# Substitutions in an antibody Fv against Rpo5

The binder covers a patch of Rpo5 where a strand runs through a short loop into a helix, with a second loop and strand alongside. This surface mixes exposed backbone and hydrophobic side chains with acidic residues and lysines. The target is the DNA-directed RNA polymerase subunit Rpo5 from the DPANN group, and the binder is an antibody Fv.

Target sequence: MEVLIKLLEHDLIPKHEILTPEGAEAVLKKYGVTRELMPQIKEKDPAIEEMKAKPGDIIKITRNNPVTGKSYYYRVVIEG

Starting design: VH: QVQLQESGPGLVKPSETLSLTCTVSGFSVSDDFLHWVRQAPGKGLEWLGVISFSGYTNYNTPFTSRLTISVDTSKNQFSLKLSSVTAADTAVYYCARTDDNAFEHWGQGTLVTVSS VL: EIVLTQSPDFQSVTPKEKVTITCRASQSVDSNLHWYQQKPDQSPKLLIKHASTLQSGIPSRFSGSGSGTDFTLTINSLEAEDAATYYCQQLLFKPSTFGQGTKLEIK

This is the structural model for those sequences.
């Protein structure tokens, strides 16, 4: 029961983390993109609202699959 | 040649505001990421926050209500204000500049003691 | 918050020996892991950036390795002047965090 609940939490609720400005620059450089080309997330989105992210911040989203491993996604915070 | 130097009062009373200035040379404060880091006596390093070259700030969570980092481009300075201080805020305060996303340049540090 | 755990906390070593210090991150920081040396009453000095890149002016006896969560700082043929406290730091995620430090003393 506990192990199954823990796996479901990891699979269904991805982790959201704010990058530092230096971390954001590293990600932009690694993928060769500008903030305008990245997928967006609104600053008041329930997934990140409590984190107090600001427009222009980059959020790293981690999905953890116990079989296949981790997948990483990035979104830029916008107003709204 | 990049140089940073912290300045400000070495003694601050509890509940008052700690105010420090970092004077920089060899670069413009508006061109870089500028950080404050502190170290309590005998303890490790604690990151306080950053001001980005776009002018917005990013603060360590415990400090978000008390900390202000700002820049004065005309004086090539950035500053730290930490309100409502207690003895737990006694530390050596460093300003630092990143180069290639690492803290390559540090000031010499200034000890601030919070005491009655 | 990313916790960086260094090992050991303290080590007393003989000159000319090889010293290894480890840093484990509570989650992957890719290669955004940096090493600093701090001598008493001095500011930290950058030794290694991006896990393995030796900073200009740092002696070649220092090297770094690792990625993800497990990182190592190595000092080959330790010198007396290397007595200091060593810190790892991640600067990828807010808040930026440091390891608790490893103090090296020379016998």
């Amino acid at each position: 029961m506990e192990v199954l609940i823990k796996l479901l939490e990891h699979d269904l609720i991805p982790k959201h983390e704010i990058l530092t400005p230096e971390g954001a620059e590293a990600v932009l450089k690694k993928y060769g993109v500008t903030r305008e080309l990245m997928p967006q997330i609104k600053e008041k989105d329930p997934a990140i609202e409590e984190m107090k992210a600001k427009p222009g911040d980059i959020i790293k989203i981690t999905r953890n699959n116990p079989v296949t491993g981790k997948s990483y996604y990035y979104r830029v915070v916008i107003e709204g | 040649q990049v140089q940073l130097q912290e300045s400000g009062p070495g003694l601050v009373k509890p509940s008052e505001t700690l105010s420090l200035t970092c004077t920089v040379s060899g670069f413009s404060v508006s061109d870089d990421f500028l950080h404050w880091v502190r170290q309590a006596p005998g303890k490790g390093l604690e990151w306080l926050g950053v001001i980005s070259f776009s002018g917005y700030t990013n603060y360590n969570t415990p400090f978000t209500s008390r900390l202000t980092i700002s820049v004065d481009t005309s004086k090539n300075q950035f500053s730290l204000k930490l309100s409502s201080v207690t003895a737990a805020d006694t530390a050596v305060y460093y300003c630092a500049r990143t180069d290639d996303n690492a803290f390559e340049h540090w000031g010499q540090g200034t000890l601030v003691t919070v005491s009655s | 918050e990313i916790v960086l755990t260094q090992s050991p906390d303290f080590q007393s070593v003989t000159p000319k020996e090889k010293v290894t210090i480890t840093c484990r991150a509570s989650q992957s920081v890719d290669s955004n892991l940096h090493w600093y040396q701090q001598k008493p009453d001095q500011s930290p000095k950058l030794l290694i950036k991006h896990a393995s890149t030796l900073q200009s002016g740092i002696p070649s006896r220092f090297s770094g390795s690792g990625s993800g969560t497990d990182f190592t700082l190595t000092i080959n043929s330790l010198e007396a002047e290397d007595a200091a406290t060593y810190y790892c730091q991640q600067l990828l995620f807010k808040p930026s965090t440091f390891g608790q430090g490893t103090k090296l003393e020379i016998k």

Every structure and outcome here is computed, and none has been measured in a laboratory. Numbering is sequential along each chain.

At the start, light-chain CDR-L3 lies along target residues E17 to T20 and forms backbone hydrogen bonds with them. Heavy-chain H35 and T98 hydrogen bond to target E22, while heavy-chain Y56 and T57 reach target D57 and K54, respectively. Each design is built from, and compared with, the best one so far, called the working design.

## Heavy-chain V50W with light-chain L91H and L92Y

What happens when three aliphatic side chains become rings? The combination is predicted to be strongly deleterious.

In the working design, heavy-chain V50 rests against target P21. Light-chain L91 touches target T20 and E22, light-chain L92 touches target L19 and G23, and both leucines hydrogen bond to T20 through their backbones. The new design has no reliable pose, so crowding by the rings is only an inference.

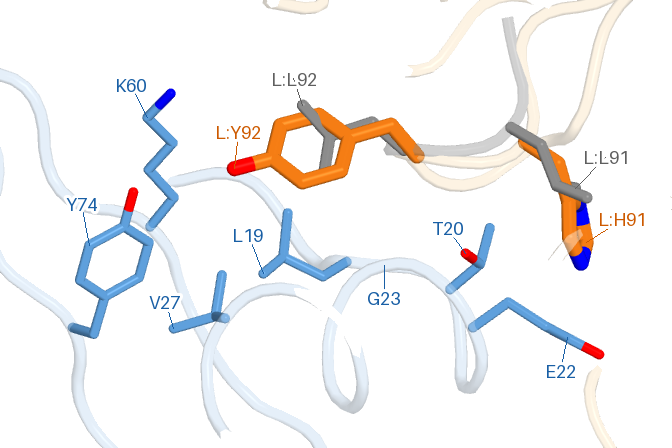
Light-chain L92Y and L91H near target L19, T20, E22 and G23, with old side chains gray, new ones orange and target residues blue. The close-ups each come from a single predicted structure, whose polar contacts are dashed; the discussion ignores those that don't recur across predictions.

## Heavy-chain S52L and N101Q with light-chain K94S

How do two longer heavy-chain side chains and a shorter light-chain one fare? Their joint effect is predicted to be neutral, and the working design stays as it is.

Heavy-chain L52 reaches target P21, where serine has no steady contact. Heavy-chain Q101 still touches target E22 and adds a hydrogen bond to its backbone. Light-chain S94 keeps the lysine's packing and backbone hydrogen bond with target I18 and also touches T20. Added contacts alone do not guarantee a better prediction.

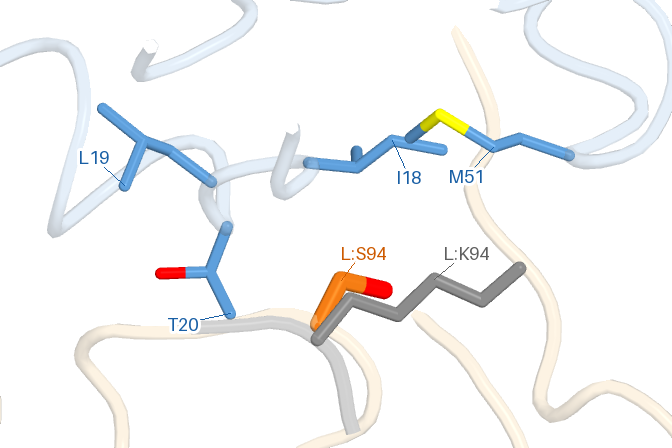
Light-chain K94S beside target I18, L19, T20 and M51.

## Heavy-chain N58R with light-chain K94S

What if the same serine is paired with an arginine in CDR-H2? This pair is also predicted to be neutral and is not carried forward.

Heavy-chain N58 only grazes target I18 and D57. The longer, positive arginine lies against I18, hydrogen bonds to the backbone of target K52 and forms a salt bridge with D57. Light-chain S94 again adds contact with target T20. The chemistry looks complementary, and the contacts do not explain the lack of gain.

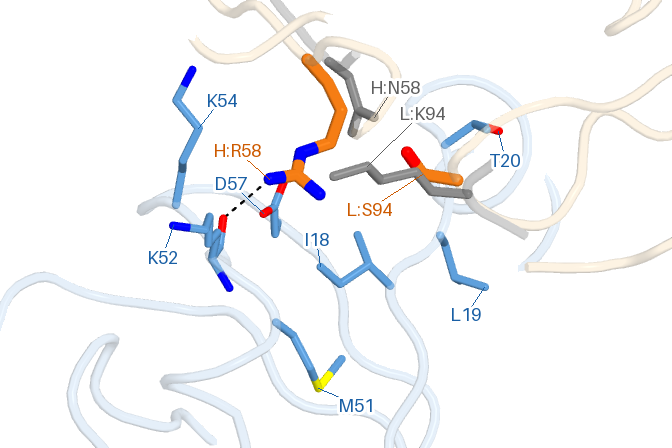
Heavy-chain N58R and light-chain K94S with target I18, T20, K52 and D57.

## Heavy-chain S52D and N101Q with light-chain K94Y

What comes of combining the glutamine with an aspartate and a tyrosine? The result is predicted to be strongly deleterious.

No dependable placement emerges. Light-chain K94 normally pairs its backbone with target I18, and a bulky ring might disturb that pairing. Heavy-chain S52 has no steady contact, but aspartate there adds charge that may be unwelcome. Heavy-chain N101Q, beside target E22, is the least likely cause, since it also appears in a neutral design.

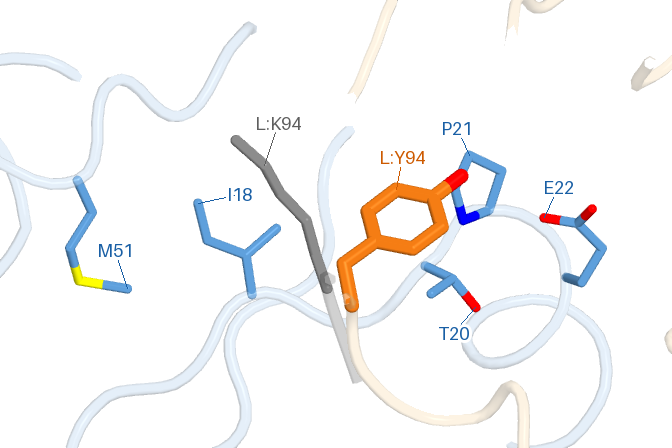
Light-chain K94Y near target I18, T20, P21 and M51.

## Heavy-chain T98S with light-chain D30E

Do two conservative substitutions make a difference? Together they are predicted to be strongly deleterious.

Heavy-chain T98 both touches and hydrogen bonds to target E22, and serine keeps the hydroxyl while giving up a methyl group. Light-chain D30 has no steady target contact, and glutamate extends its charge by one carbon. The new complex is too uncertain to show which change matters.

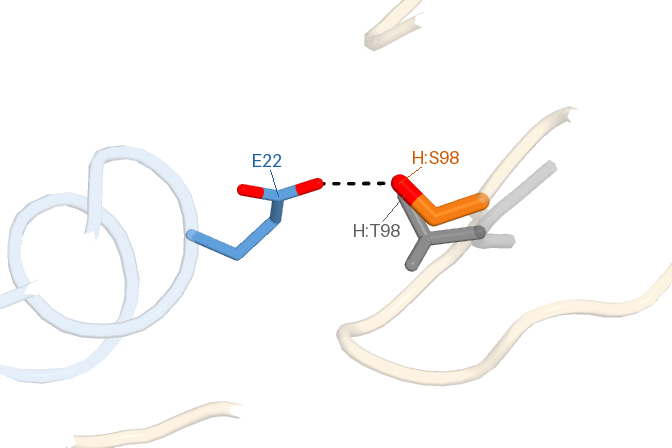
Heavy-chain T98S beside target E22.

## Heavy-chain N58Q and T98E with light-chain L92F

How does the interface respond to a longer amide, a new acid and an aromatic ring? This design is predicted to be deleterious.

Its contacts cannot be assigned with confidence. Heavy-chain T98E replaces a hydrogen bond partner of target E22 with a like charge, so repulsion is plausible. Light-chain L92F also adds bulk by target L19 and G23, while heavy-chain N58Q alters a position with only marginal contact.

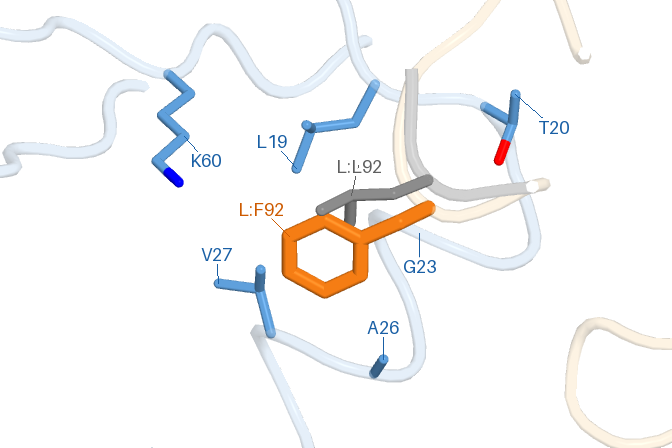
Light-chain L92F, overlaid on the working design's pose, with target L19, T20, G23 and A26.

## Light-chain D30E and S96T

What follows from adding a carbon to each of two residues that make little or no contact? The pair is predicted to be strongly deleterious.

Light-chain D30 has no steady partner and light-chain S96 only brushes target T20, yet the new design cannot be placed reliably. The old contacts do not explain this. Both designs containing D30E fare badly, which casts suspicion on it without isolating it.

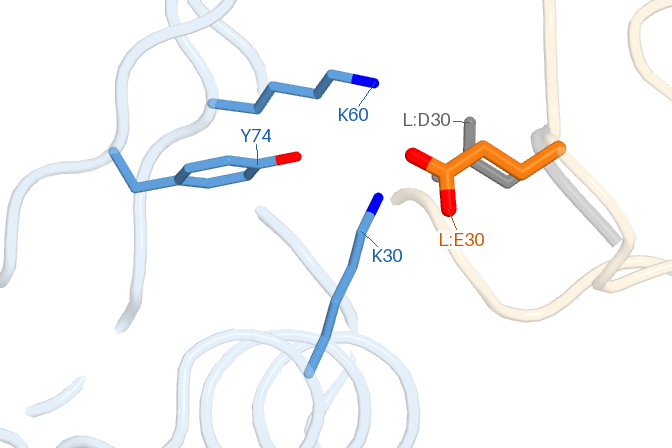
Light-chain D30E, overlaid on the working design's pose, with target K30, K60 and Y74.

## Heavy-chain E104D with light-chain L91G and L92I

What if the CDR-L3 leucines become glycine and isoleucine while a CDR-H3 acid is shortened? A strongly deleterious effect is predicted.

Glycine removes the light-chain side chain that meets target T20 and E22. Isoleucine branches close to a stretch of binder backbone that hydrogen bonds to T20. Either could unsettle the loop, although there is no trustworthy pose to confirm it. Heavy-chain E104 has no steady target contact to lose.

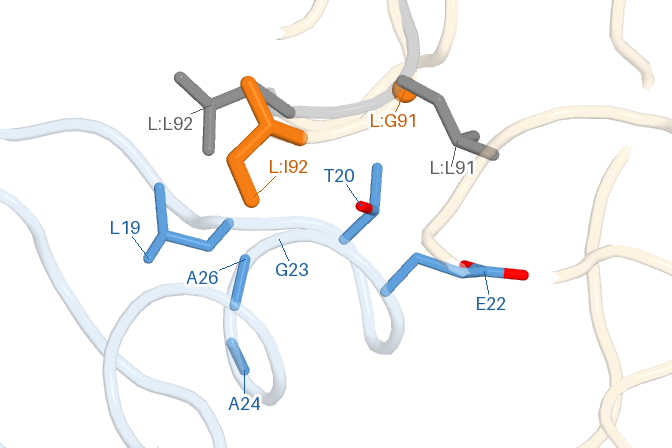
Light-chain L92I and L91G, overlaid on the working design's pose, with target L19, T20, E22 and G23.

## Heavy-chain Y56Q and N101H with light-chain Q27H

How does exchanging polar groups in three loops turn out? The exchange is predicted to be strongly deleterious.

In the working design, heavy-chain Y56 hydrogen bonds to target D57, light-chain Q27 hydrogen bonds to target K15 and E17, and heavy-chain N101 lies against target E22. The replacements can also form hydrogen bonds, but their reach and geometry differ. That may be the difficulty, though the new arrangement is unresolved.

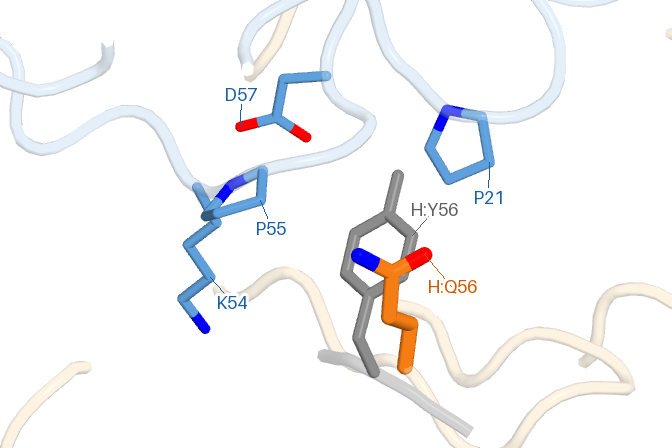
Heavy-chain Y56Q with target P21, K54, P55 and D57.

## Heavy-chain T98E with light-chain L91N and L92F

What do the glutamate and phenylalanine do alongside an asparagine in CDR-L3? These substitutions are predicted to be deleterious.

Heavy-chain T98E again puts an acid in place of a partner of target E22. Light-chain L91N makes the side chain against target T20 and E22 polar, and L92F enlarges the one against target L19. Without a credible pose, their effects cannot be separated.

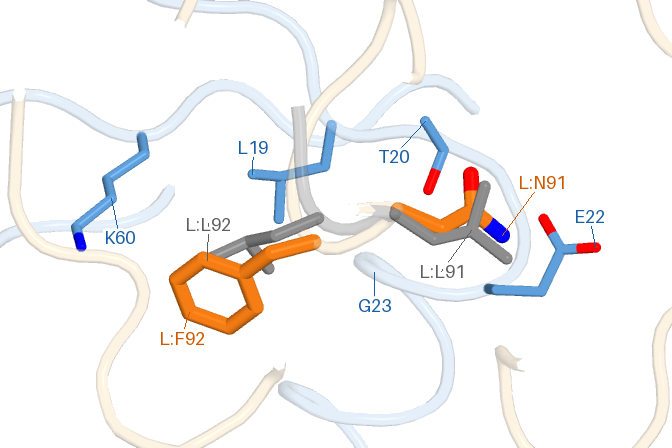
Light-chain L92F and L91N, overlaid on the working design's pose, with target L19, T20, E22 and G23.

## Heavy-chain F53T with light-chain L92G and K94F

What happens when CDR-H2 gives up a ring and CDR-L3 takes a glycine and a ring? The outcome is predicted to be strongly deleterious.

Light-chain L92 and K94 pair their backbones with target T20 and I18, respectively. Flexibility at one position and bulk at the other might disrupt that arrangement, but the modelled complex is too uncertain to tell. Heavy-chain F53 makes no consistent contact in the working design.

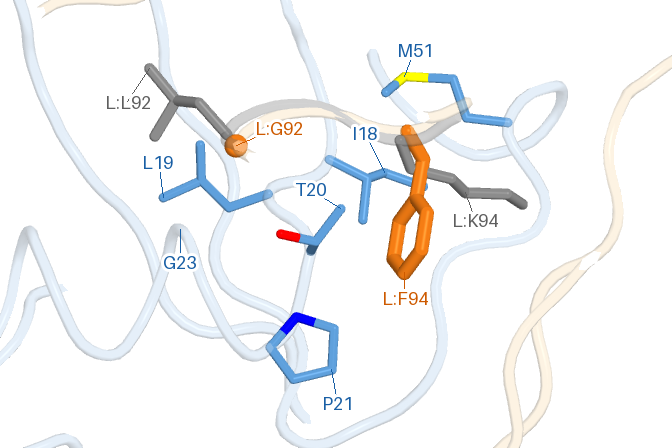
Light-chain K94F and L92G with target I18, L19, T20 and G23.

## Heavy-chain N101Q with light-chain N32F and K94S

How do the earlier glutamine and serine fare with a phenylalanine in CDR-L1? The combination is predicted to be beneficial, and all three substitutions enter the working design.

Light-chain N32 scarcely reaches target A26, whereas phenylalanine settles against it. An alanine on a helix offers a small nonpolar surface that a ring can cover. Heavy-chain Q101 keeps contact with target E22, and light-chain S94 keeps the backbone bond to target I18 while adding contact with T20. N101Q and K94S are neutral alongside heavy-chain S52L, which suggests that N32F contributes, although no design tests it alone.

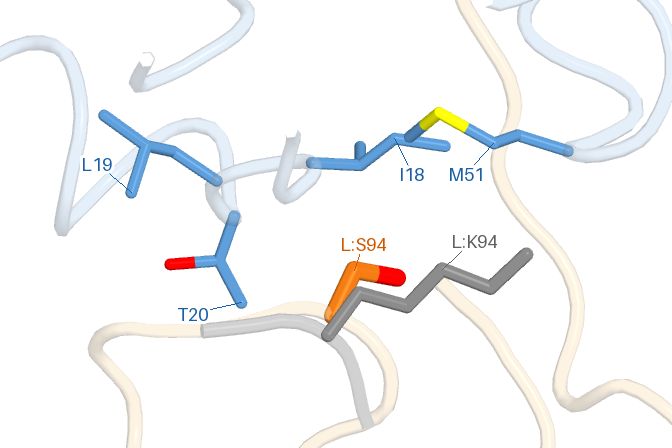
Light-chain K94S with target I18, L19, T20 and M51.

## Heavy-chain N58R with light-chain S96T

What do the arginine and threonine do in this background? They are predicted to be beneficial, and both are carried forward.

Heavy-chain N58 only skims target I18, K54 and D57. Arginine again rests on I18, hydrogen bonds to the target K52 backbone and pairs its charge with D57. Light-chain T96 just reaches target T20, where serine now has no steady contact, and heavy-chain V50 loses its contact with target P21.

The same arginine contacts appear in an earlier neutral design, so they cannot fully explain the gain. It may depend on the threonine or on the substitutions already adopted.

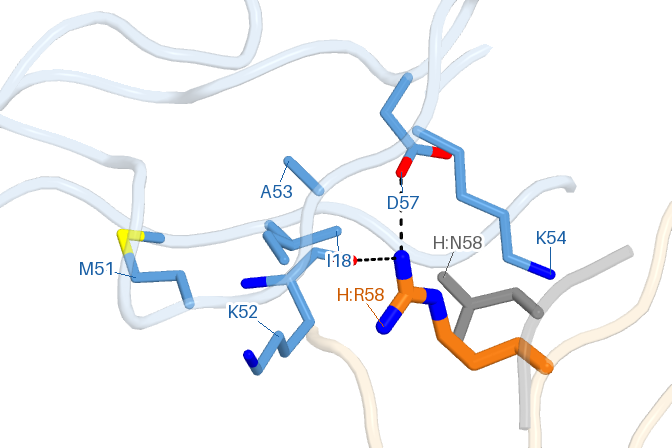
Heavy-chain N58R with target I18, K52, K54 and D57.

## Light-chain L92P and F93Y

What is the effect of a proline and a tyrosine side by side in CDR-L3? It is predicted to be strongly deleterious, so the working design is unchanged.

Light-chain L92 touches target L19 and hydrogen bonds to T20 through its backbone. Proline lacks a backbone NH and restricts loop shape, so it may break this pairing. Tyrosine adds a hydroxyl to the ring lying against target E17, L19 and K60. No convincing pose is available to distinguish the two effects.

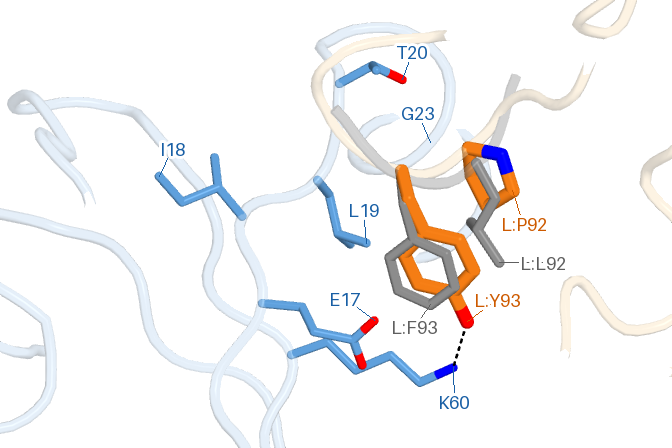
Light-chain F93Y and L92P with target E17, L19, T20 and K60.

## Heavy-chain D31S and T98S with light-chain F93R

How does a design with two new serines and an arginine compare? It is predicted to be strongly deleterious and is set aside.

Light-chain R93 forms a salt bridge with target E17, but it loses the phenylalanine's packing against target L19 and K60 and brings positive charge close to target K15 and K60. Lost packing and repulsion plausibly outweigh the new pairing. Heavy-chain S98 retains the threonine's contacts with target E22, while heavy-chain S31 gives up a faint contact with target E25.

Elsewhere, heavy-chain D100 gains a salt bridge with target K29, heavy-chain Q101 leaves target A26, and light-chain Q27 loses its hydrogen bond to target E17. No single substitution is isolated as the cause.

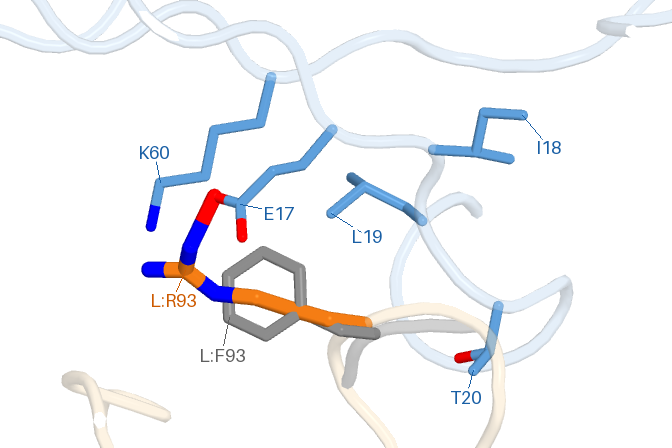
Light-chain F93R with target E17, I18, L19, T20 and K60.

## The resulting design

The best design overall carries heavy-chain N58R and N101Q with light-chain N32F, K94S and S96T. Relative to the start, this set is predicted to be strongly beneficial, and its interface is modelled with confidence.

Final design: VH: QVQLQESGPGLVKPSETLSLTCTVSGFSVSDDFLHWVRQAPGKGLEWLGVISFSGYTRYNTPFTSRLTISVDTSKNQFSLKLSSVTAADTAVYYCARTDDQAFEHWGQGTLVTVSS VL: EIVLTQSPDFQSVTPKEKVTITCRASQSVDSFLHWYQQKPDQSPKLLIKHASTLQSGIPSRFSGSGSGTDFTLTINSLEAEDAATYYCQQLLFSPTTFGQGTKLEIK

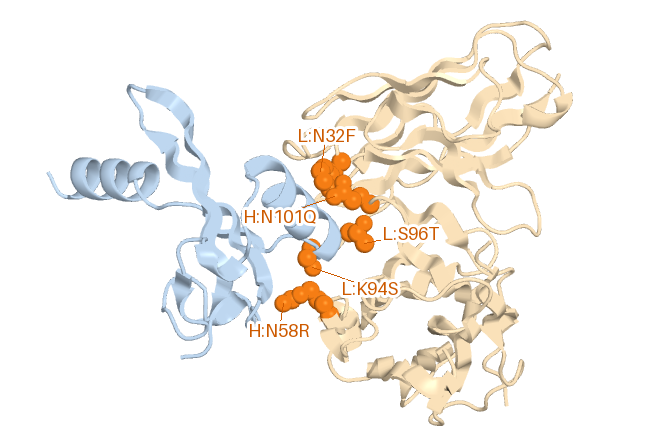
The whole final complex, with the target pale blue, the binder pale orange and side chains that differ from the start shown as orange spheres.

## What Rpo5 wants from a binder

The predictions favor a CDR-L3 that pairs its backbone with target I18 and T20. Light-chain L91 and L92 supply aliphatic packing, F93 lays an uncharged ring against target E17, L19 and K60, and a small serine suffices at light-chain position 94.

On the target helix, they favor hydrogen bond donors for E22, supplied by heavy-chain H35 and T98. Heavy-chain F33 and Q101 pack around that glutamate, and the ring of light-chain F32 covers target G23 and A26. Nearby, polar side chains meet the target's charges: heavy-chain Y56 and R58 at D57, heavy-chain T57 at K54, and light-chain Q27 at E17.

The predictions disfavor designs that replace either CDR-L3 leucine, put a ring at light-chain position 94, or carry light-chain D30E or heavy-chain T98S. They also disfavor designs that risk bringing like charges together, through glutamate at heavy-chain position 98 or arginine at light-chain position 93. Because every substitution comes in a combination, these preferences are firmer for the combinations than for any one residue.